# Shaping a minibinder against a bacterial zinc-binding protein

The target is a bacterial zinc-binding protein.

Target sequence: MSKANTTFSIEVEDTEDRCPIGETIGNRNIAERKIPVLSCEGACIRGEIARLAANLVAKGEPFARGCHGELLSVPDSAMAQWVKKAKQVVLIDGCFLRCHGRIIENLVGKEKLVQFDALSVYKKYTDVFDIDDVCEEERKEAARQVADNILTKLKAR

Starting minibinder: SKYEGLWIDHDTGKTFYADLDADTLIQLPNPETGDPEERYTILAVKPFKDDGDDMLQMSVKAEDGQYHMRVLERIKQ

Computed backbone of the complex, before any changes:
Amino acid sequence: MSKANTTFSIEVEDTEDRCPIGETIGNRNIAERKIPVLSCEGACIRGEIARLAANLVAKGEPFARGCHGELLSVPDSAMAQWVKKAKQVVLIDGCFLRCHGRIIENLVGKEKLVQFDALSVYKKYTDVFDIDDVCEEERKEAARQVADNILTKLKAR
Amino acid sequence: SKYEGLWIDHDTGKTFYADLDADTLIQLPNPETGDPEERYTILAVKPFKDDGDDMLQMSVKAEDGQYHMRVLERIKQ
């Protein structure tokens, strides 16, 4: 980078509370050595398509769906520990801005992160903010295109 | 520059001239559709390849202050 961006930190109040589902899934995925799949969690169409694509990728072996909530707020949870201990993490950003890619890269290390840009695949709806302006069938089709593209690229590794 | 030239947005059918060194994107007028000439400032850009085709993903600012995201394919001669 010709001029390095500065970094910043957000303090999160610690908690002893755990999501019961997150503890079950996190411990199982550690034991089974599943590869976590995370996505953009943006509010617009780009976040929606990325989330749907991540759900599709996570259905197949050796993948499983990761949770952003505990990953970013409860570092000692089984869910967060699974993602941090995994040898590889798949991340589907919504676009080239890599909002979530930049966050996750710092949590798990660049060497572990396999990042994809969903918008580069489906190439549509670039000015759409409201998810409801794209019908459900079109959102699901775009997500299938992204998931198929990603699975093909992962097999070629 | 490597990416200077003509580009198309297949989602909208609009065509553009891009000069990344000048941070400039210009929508070309089209008499058949009534598309006007419009100028945009490129705020950020990432080139990528799609099946060997040159592509750009970018964010731009219009003269009226509106922001847009664009995905463009190079127009081959």

The structures and changes in binding described here are all computed predictions, not measurements.

## The strands facing target Phe96 and Ser120

The first design applies p.Gln57Pro to the starting binder, our initial template. Gln57, on strand 5, hydrogen-bonds to the target's Phe96 backbone and Asp117, and rests against Phe96 and Leu119. With this replacement, predicted association deteriorates. Proline keeps only the Phe96 contact, which binder Ala44 now loses. The missing hydrogen bonds and proline's poor fit in a strand are likely causes.

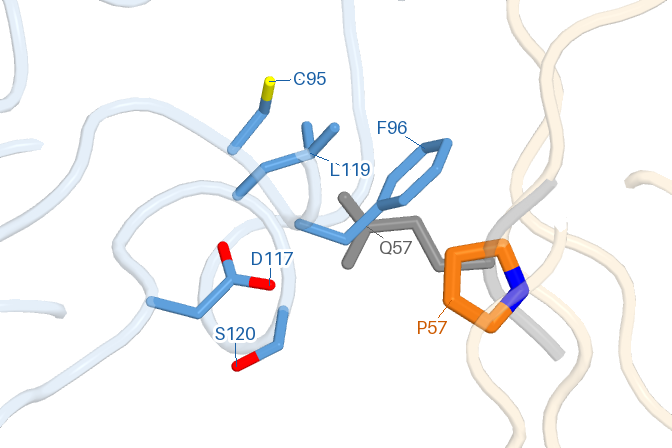
Binder p.Gln57Pro near target Phe96, Asp117 and Leu119, with the old side chain gray, the new one orange and target residues blue. Here and below, any dashes link polar atoms that lie close in one sampled model; the text follows the consensus of the predictions, so the two can differ.

Next comes p.Phe48Tyr on strand 4, where the phenylalanine lies against target Ser120. Predicted binding surpasses that of the template. Tyrosine preserves the contact and adds a hydrogen bond to the Ser120 backbone, so its hydroxyl probably supplies the gain. This design becomes the template.

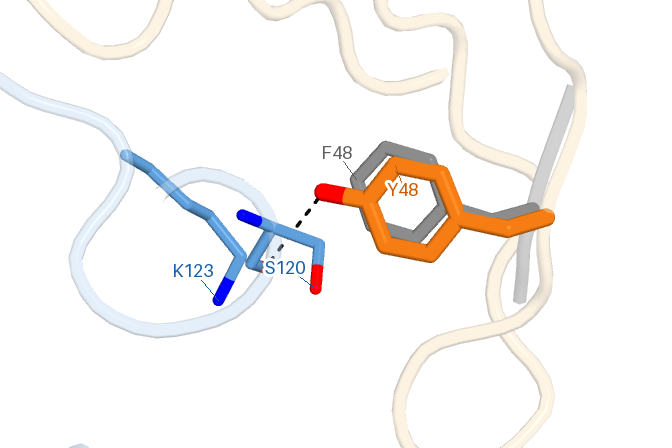
Binder p.Phe48Tyr beside target Ser120 and Lys123.

Another design combines p.His10Gln, p.Gln57Ile, p.His68Lys and p.Met69Gln. Besides Gln57's bonds, this involves His10, a loop residue touching target Lys123, and His68, which hydrogen-bonds to target Asp127. Met69, its neighbor on strand 6, contacts the target's Cys95, Phe96, Leu119 and Thr126 and makes backbone hydrogen bonds to Thr126 and Asp127. The computed verdict is a loss. Gln10 stays on Lys123 and Lys68 forms a salt bridge with Asp127, but Ile57 makes no hydrogen bonds and Gln69 leaves Cys95 and Phe96. A looser hold around Phe96 may be responsible, though no replacement is isolated.

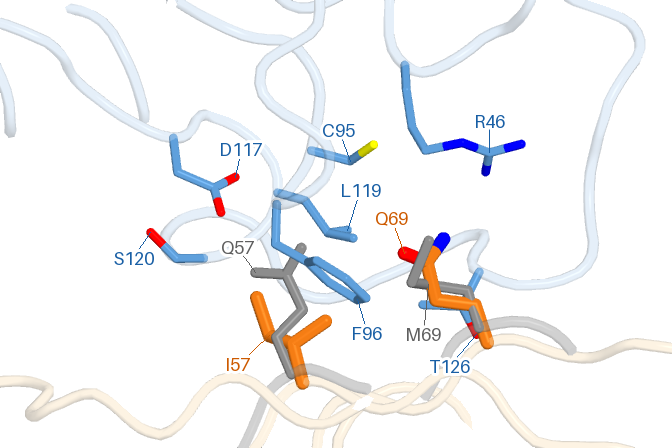
Binder p.Met69Gln and p.Gln57Ile among target Cys95, Phe96, Asp117, Leu119 and Thr126.

## The binder's periphery and the patch around target Lys123

Now p.Tyr3Asn, p.His10Ala, p.Glu38Lys and p.Tyr67His arrive together. Binder Tyr3 and Glu38 have no lasting contact with the target, His10 meets its Lys123, and Tyr67 grazes its Asp127. Versus the template, this design is predicted to bind far worse. The new residues behave much like the old, while binder Gln57 gains a hydrogen bond to target Ser120 and binder Met69 loses target Leu119. These small shifts do not explain so large a drop.

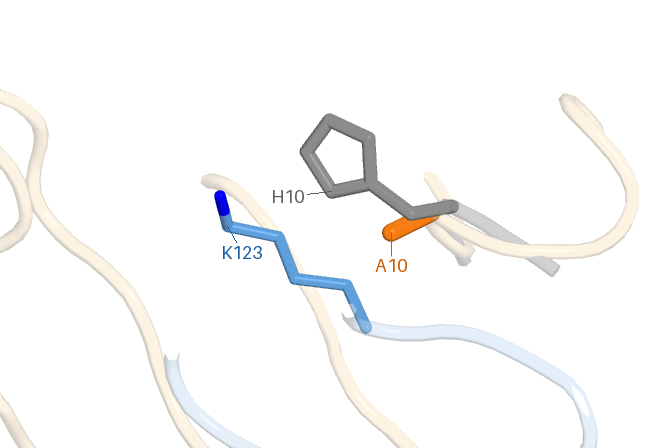
Binder p.His10Ala next to target Lys123.

The following design carries p.His10Tyr, p.Lys46Val, p.Tyr48Thr and p.Val71Tyr. In the template, His10 touches target Lys123, Lys46 lies on target Phe96, Tyr48 bonds to target Ser120, and Val71 sits against target Leu119 and Lys123. Modelled association deteriorates sharply. No reliable binding arrangement emerges, so new contacts cannot be read. Losing the ring at 48 or crowding position 71 could each contribute.

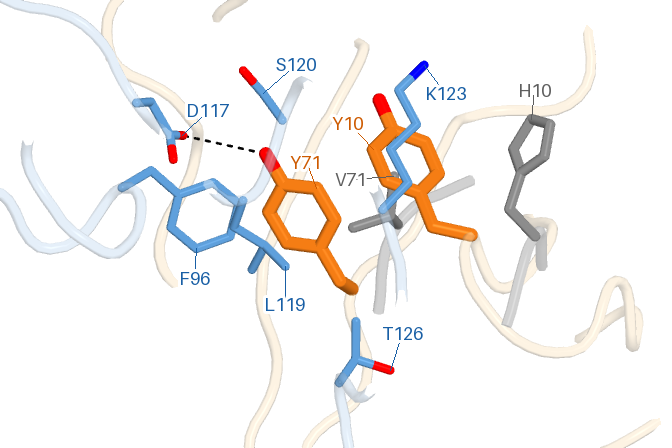
Binder p.Val71Tyr and p.His10Tyr with target Phe96, Leu119, Lys123 and Thr126.

## Side chains on strands 6 and 4

On its own, p.Met69Thr shortens the binder side chain that reaches target Cys95, Phe96, Leu119 and Thr126. Predicted binding resembles that of the template, which stays in place. Threonine retains the Thr126 contact and backbone bond, gives up the others, and hydrogen-bonds to target Arg46. The new polar contact plausibly offsets what is lost.

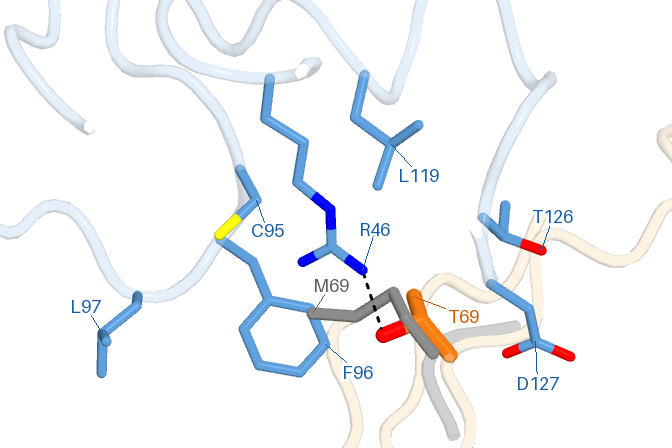
Binder p.Met69Thr amid target Arg46, Cys95, Phe96, Leu119 and Thr126.

With p.Lys46Thr, the residue replaced is a binder lysine lying against target Phe96. The prediction comes out as a loss. Threonine still touches the ring, while binder Met69 picks up target Arg46 and loses its backbone bond to target Asp127. Lysine's long hydrocarbon stem may cover an aromatic ring better than a short, branched side chain can.

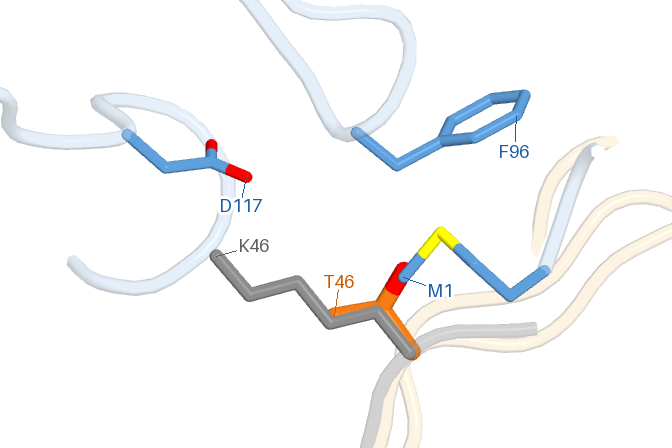
Binder p.Lys46Thr near target Met1, Phe96 and Asp117.

Further along strand 4, p.Asp50Pro replaces an aspartate that forms a salt bridge with target Lys123. This design is expected to bind far worse than the template. The complex has no dependable modelled arrangement. Proline removes the charge, but it also restricts the backbone and lacks an amide hydrogen, so a distorted strand is a plausible cause.

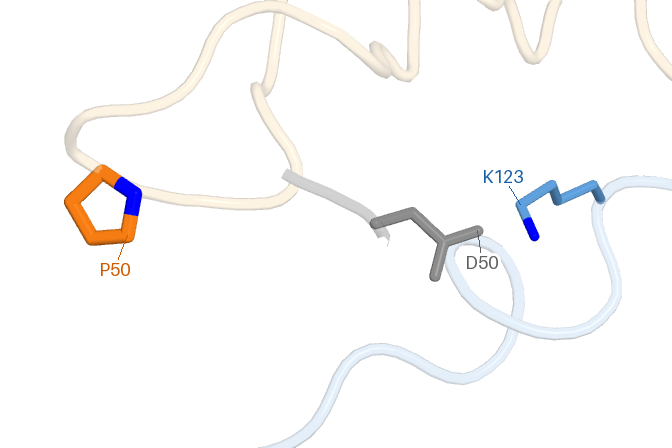
Binder p.Asp50Pro, overlaid on the template's pose, beside target Lys123.

## Along the target loop from Lys123 to Asp127

The next design brings together p.Gly5Glu, p.Asp11Glu, p.Pro29Lys and p.His68Gln. Binder Gly5 and Pro29 make no steady target contact. Asp11, in a loop, touches target Lys124 and hydrogen-bonds to target Tyr125 and Thr126, while His68 bonds to target Asp127. Predicted association falls steeply. Glu11 keeps Lys124 and Tyr125 but loses Thr126, Gln68 only brushes Asp127, and binder Met69 gains target Leu97. The lost hydrogen bonds may matter, as may removing a glycine and a proline that could shape the binder's fold.

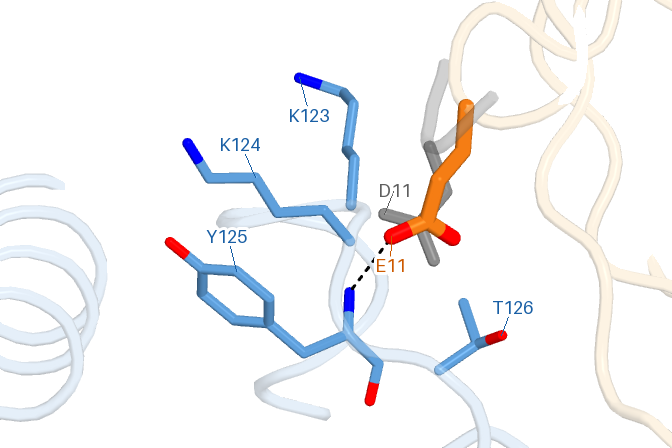
Binder p.Asp11Glu alongside target Lys123, Lys124, Tyr125 and Thr126.

Another combination is p.Gln57His, p.Met58Phe, p.Tyr67Asn and p.Met69Val. Binder Gln57 and Met69 both engage target Phe96 and Leu119, whereas Met58 only skims Phe96 and Tyr67 skims target Asp127. Computed binding trails the template's by a wide margin. The binder finds no convincing placement. Altering both well-connected residues at once may be too much, but the blame cannot be divided.

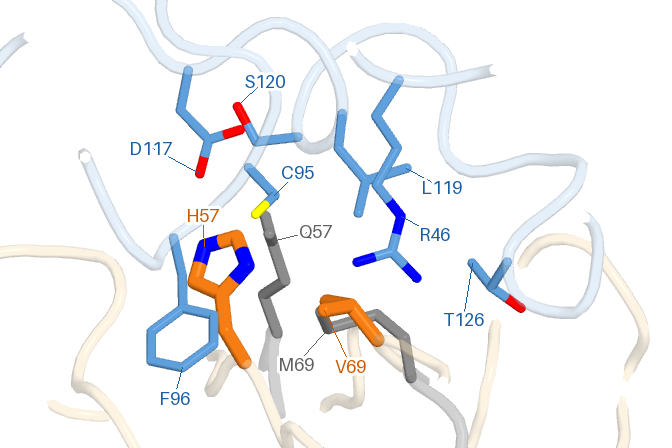
Binder p.Met69Val and p.Gln57His around target Phe96, Asp117, Leu119 and Thr126.

In p.His10Trp, the binder's loop histidine against target Lys123 gives way to a larger ring. The predicted result is no change, and the template is kept. Tryptophan touches the same lysine, and binder Met69 loses its backbone bond to target Asp127. The extra ring surface apparently finds nothing more to grip.

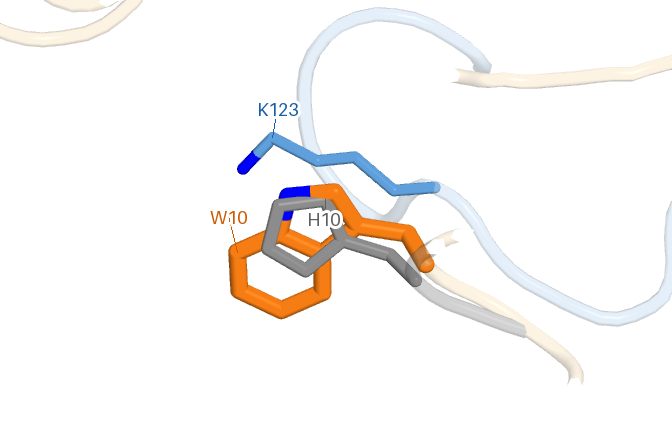
Binder p.His10Trp beside target Lys123.

## Strand 5 and its neighbors

The replacement p.Gln57Glu puts a charge on the binder residue that hydrogen-bonds to the target's Phe96 backbone and Asp117. Versus the template, it is predicted to bind better. Glutamate, nearly identical in shape, keeps the Phe96 bond and the contacts with Phe96 and target Leu119. However, it sits close to the like-charged Asp117, and binder Met69 loses its backbone bond to target Asp127. A carboxylate may accept the backbone hydrogen bond more strongly, but the contacts alone do not explain the gain. Glu57 joins Tyr48 in the template.

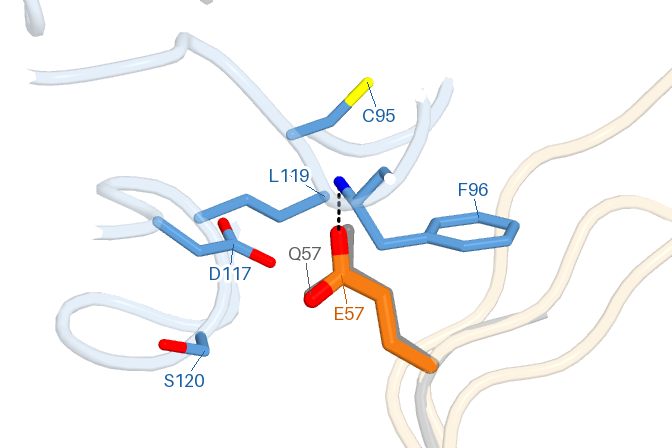
Binder p.Gln57Glu near target Phe96, Asp117, Leu119 and Ser120.

Then come p.Leu6Pro, p.Asp35Val, p.Asp50Tyr and p.Ser59Val. Binder Leu6 and Asp35 have no persistent target partners, Asp50 holds its salt bridge to target Lys123, and Ser59 hardly reaches target Phe96. Modelled association improves. Pro6 and Val35 remain off the interface, Tyr50 trades the salt bridge for contact with target Val121 and Lys123, and Val59 settles against target Phe96 and Leu97. Added nonpolar contact is a reasonable explanation, although no single replacement can be credited. The whole set enters the template.

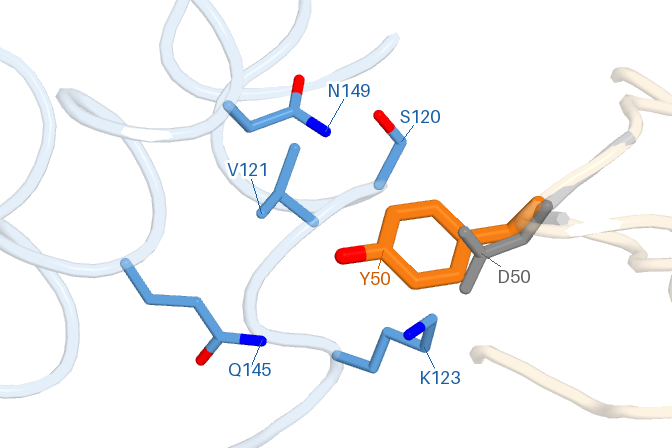
Binder p.Asp50Tyr with target Ser120, Val121, Lys123, Gln145 and Asn149.

Between binder Glu57 and Val59, p.Met58Arg replaces a methionine that only grazes target Phe96. Predicted binding falls far behind the template's. Arginine makes the same marginal contact, so the interface offers no explanation. Side chains alternate faces along a strand, and this one may point into the binder's own core, where a charge would be costly.

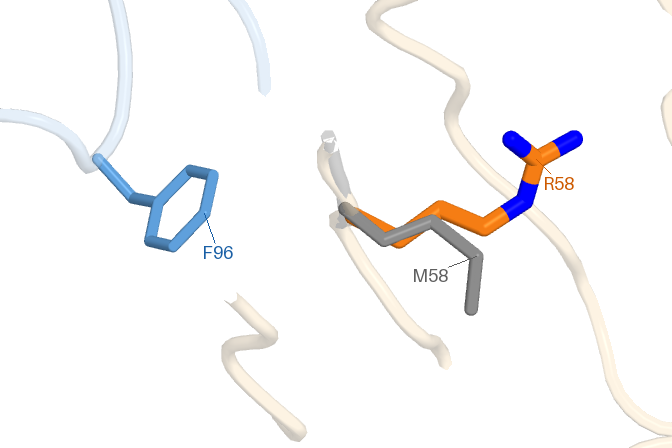
Binder p.Met58Arg near target Phe96.

## Across the binder's sheet

The next set is p.Asp11Glu, p.Lys46Leu, p.Val59Met and p.Val71Thr. Binder Asp11 engages target Lys124 and Tyr125, Lys46 and Val59 both meet target Phe96, and Val71 lies against target Leu119 and Lys123. The computed call is a large loss. No trustworthy arrangement of the complex is found. Reshaping the surface over Phe96 or putting a hydroxyl beside Leu119 could be at fault. Glu11 also appeared in an earlier design with a large predicted loss, but is never tested alone.

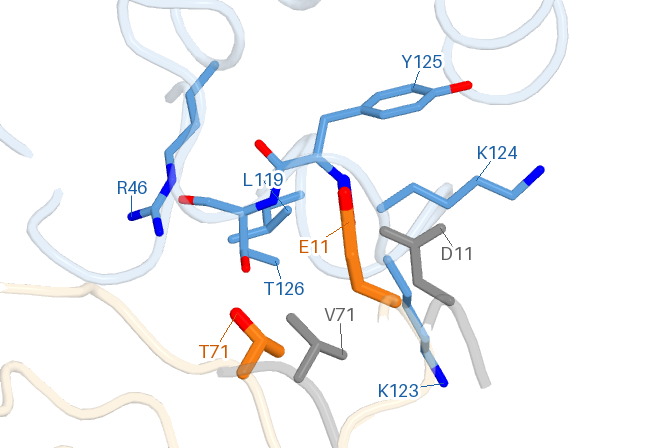
Binder p.Asp11Glu and p.Val71Thr with target Leu119, Lys123, Lys124, Tyr125 and Thr126.

A further design combines p.Tyr50Asp, p.Asp53Lys, p.Met69His and p.Arg70Lys. Binder Tyr50 covers target Val121 and Lys123, Asp53 has no regular partner, Met69 spans target Cys95, Phe96, Leu119 and Thr126, and Arg70 forms a salt bridge with target Asp127. It is predicted to bind far worse than the template. Asp50 restores the Lys123 salt bridge but loses Val121, and Lys53 stays off the interface. His69 gains hydrogen bonds to target Arg46 and Asp127 while leaving Cys95 and Phe96, and Lys70 fails to keep the Asp127 bridge. The new polar contacts seem not to repay these combined losses.

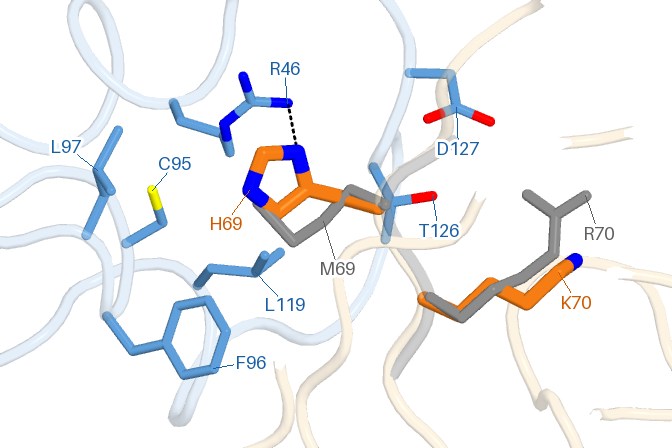
Binder p.Met69His and p.Arg70Lys among target Arg46, Cys95, Phe96, Thr126 and Asp127.

With p.Glu57Met, a nonpolar side chain replaces the binder glutamate that bonds to the target's Phe96 backbone and sits near its Asp117. Predicted association deteriorates markedly. Methionine touches target Phe96, Asp117, Leu119 and Ser120, and binder Val71 gains target Thr126, but the hydrogen bond is gone. As with proline and isoleucine here, that missing bond probably matters, and neither wider contact nor relief from charge repulsion makes up for it.

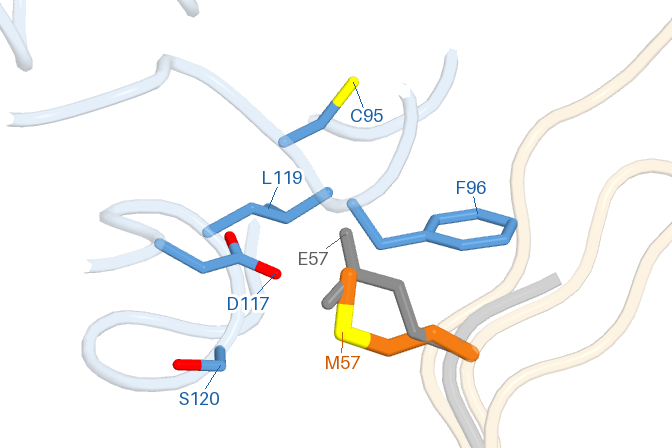
Binder p.Glu57Met near target Phe96, Asp117, Leu119 and Ser120.

## The whole interface

The best design carries p.Leu6Pro, p.Asp35Val, p.Phe48Tyr, p.Asp50Tyr, p.Gln57Glu and p.Ser59Val. It is predicted to bind far better than the starting binder, with a confidently modelled interface.

Final sequence: SKYEGPWIDHDTGKTFYADLDADTLIQLPNPETGVPEERYTILAVKPYKYDGDDMLEMVVKAEDGQYHMRVLERIKQ

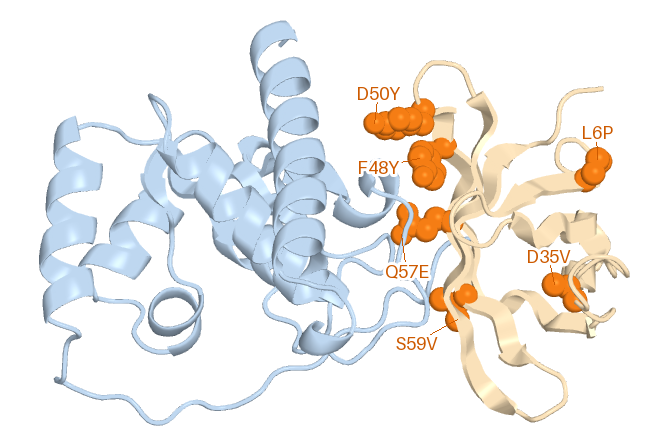
The final complex, with the target pale blue, the binder pale orange and side chains that differ from the start as orange spheres.

The predictions favor a binder that surrounds target Phe96 and bonds to the target's exposed backbone. Binder position 57 does best with a hydrogen-bond acceptor reaching the Phe96 backbone, glutamate ahead of glutamine, and position 48 prefers tyrosine, which reaches the backbone of target Ser120. Binder Ala44, Lys46 and Val59 cover the Phe96 ring, while Tyr50, Met55 and Val71 meet the patch formed by target Leu119, Val121 and Lys123. Support for nonpolar surface at 50 and 59 comes only from combined replacements.

Along the target loop from Lys124 to Asp127, the favored design keeps the polar contacts of binder Asp11, His68 and Arg70 and the backbone bond from Met69. There is latitude for threonine at 69 or tryptophan at 10, with no predicted gain. The predictions argue against proline at 50 or 57, a nonpolar side chain at 57, threonine at 46, and arginine at 58, even though that position scarcely meets the target.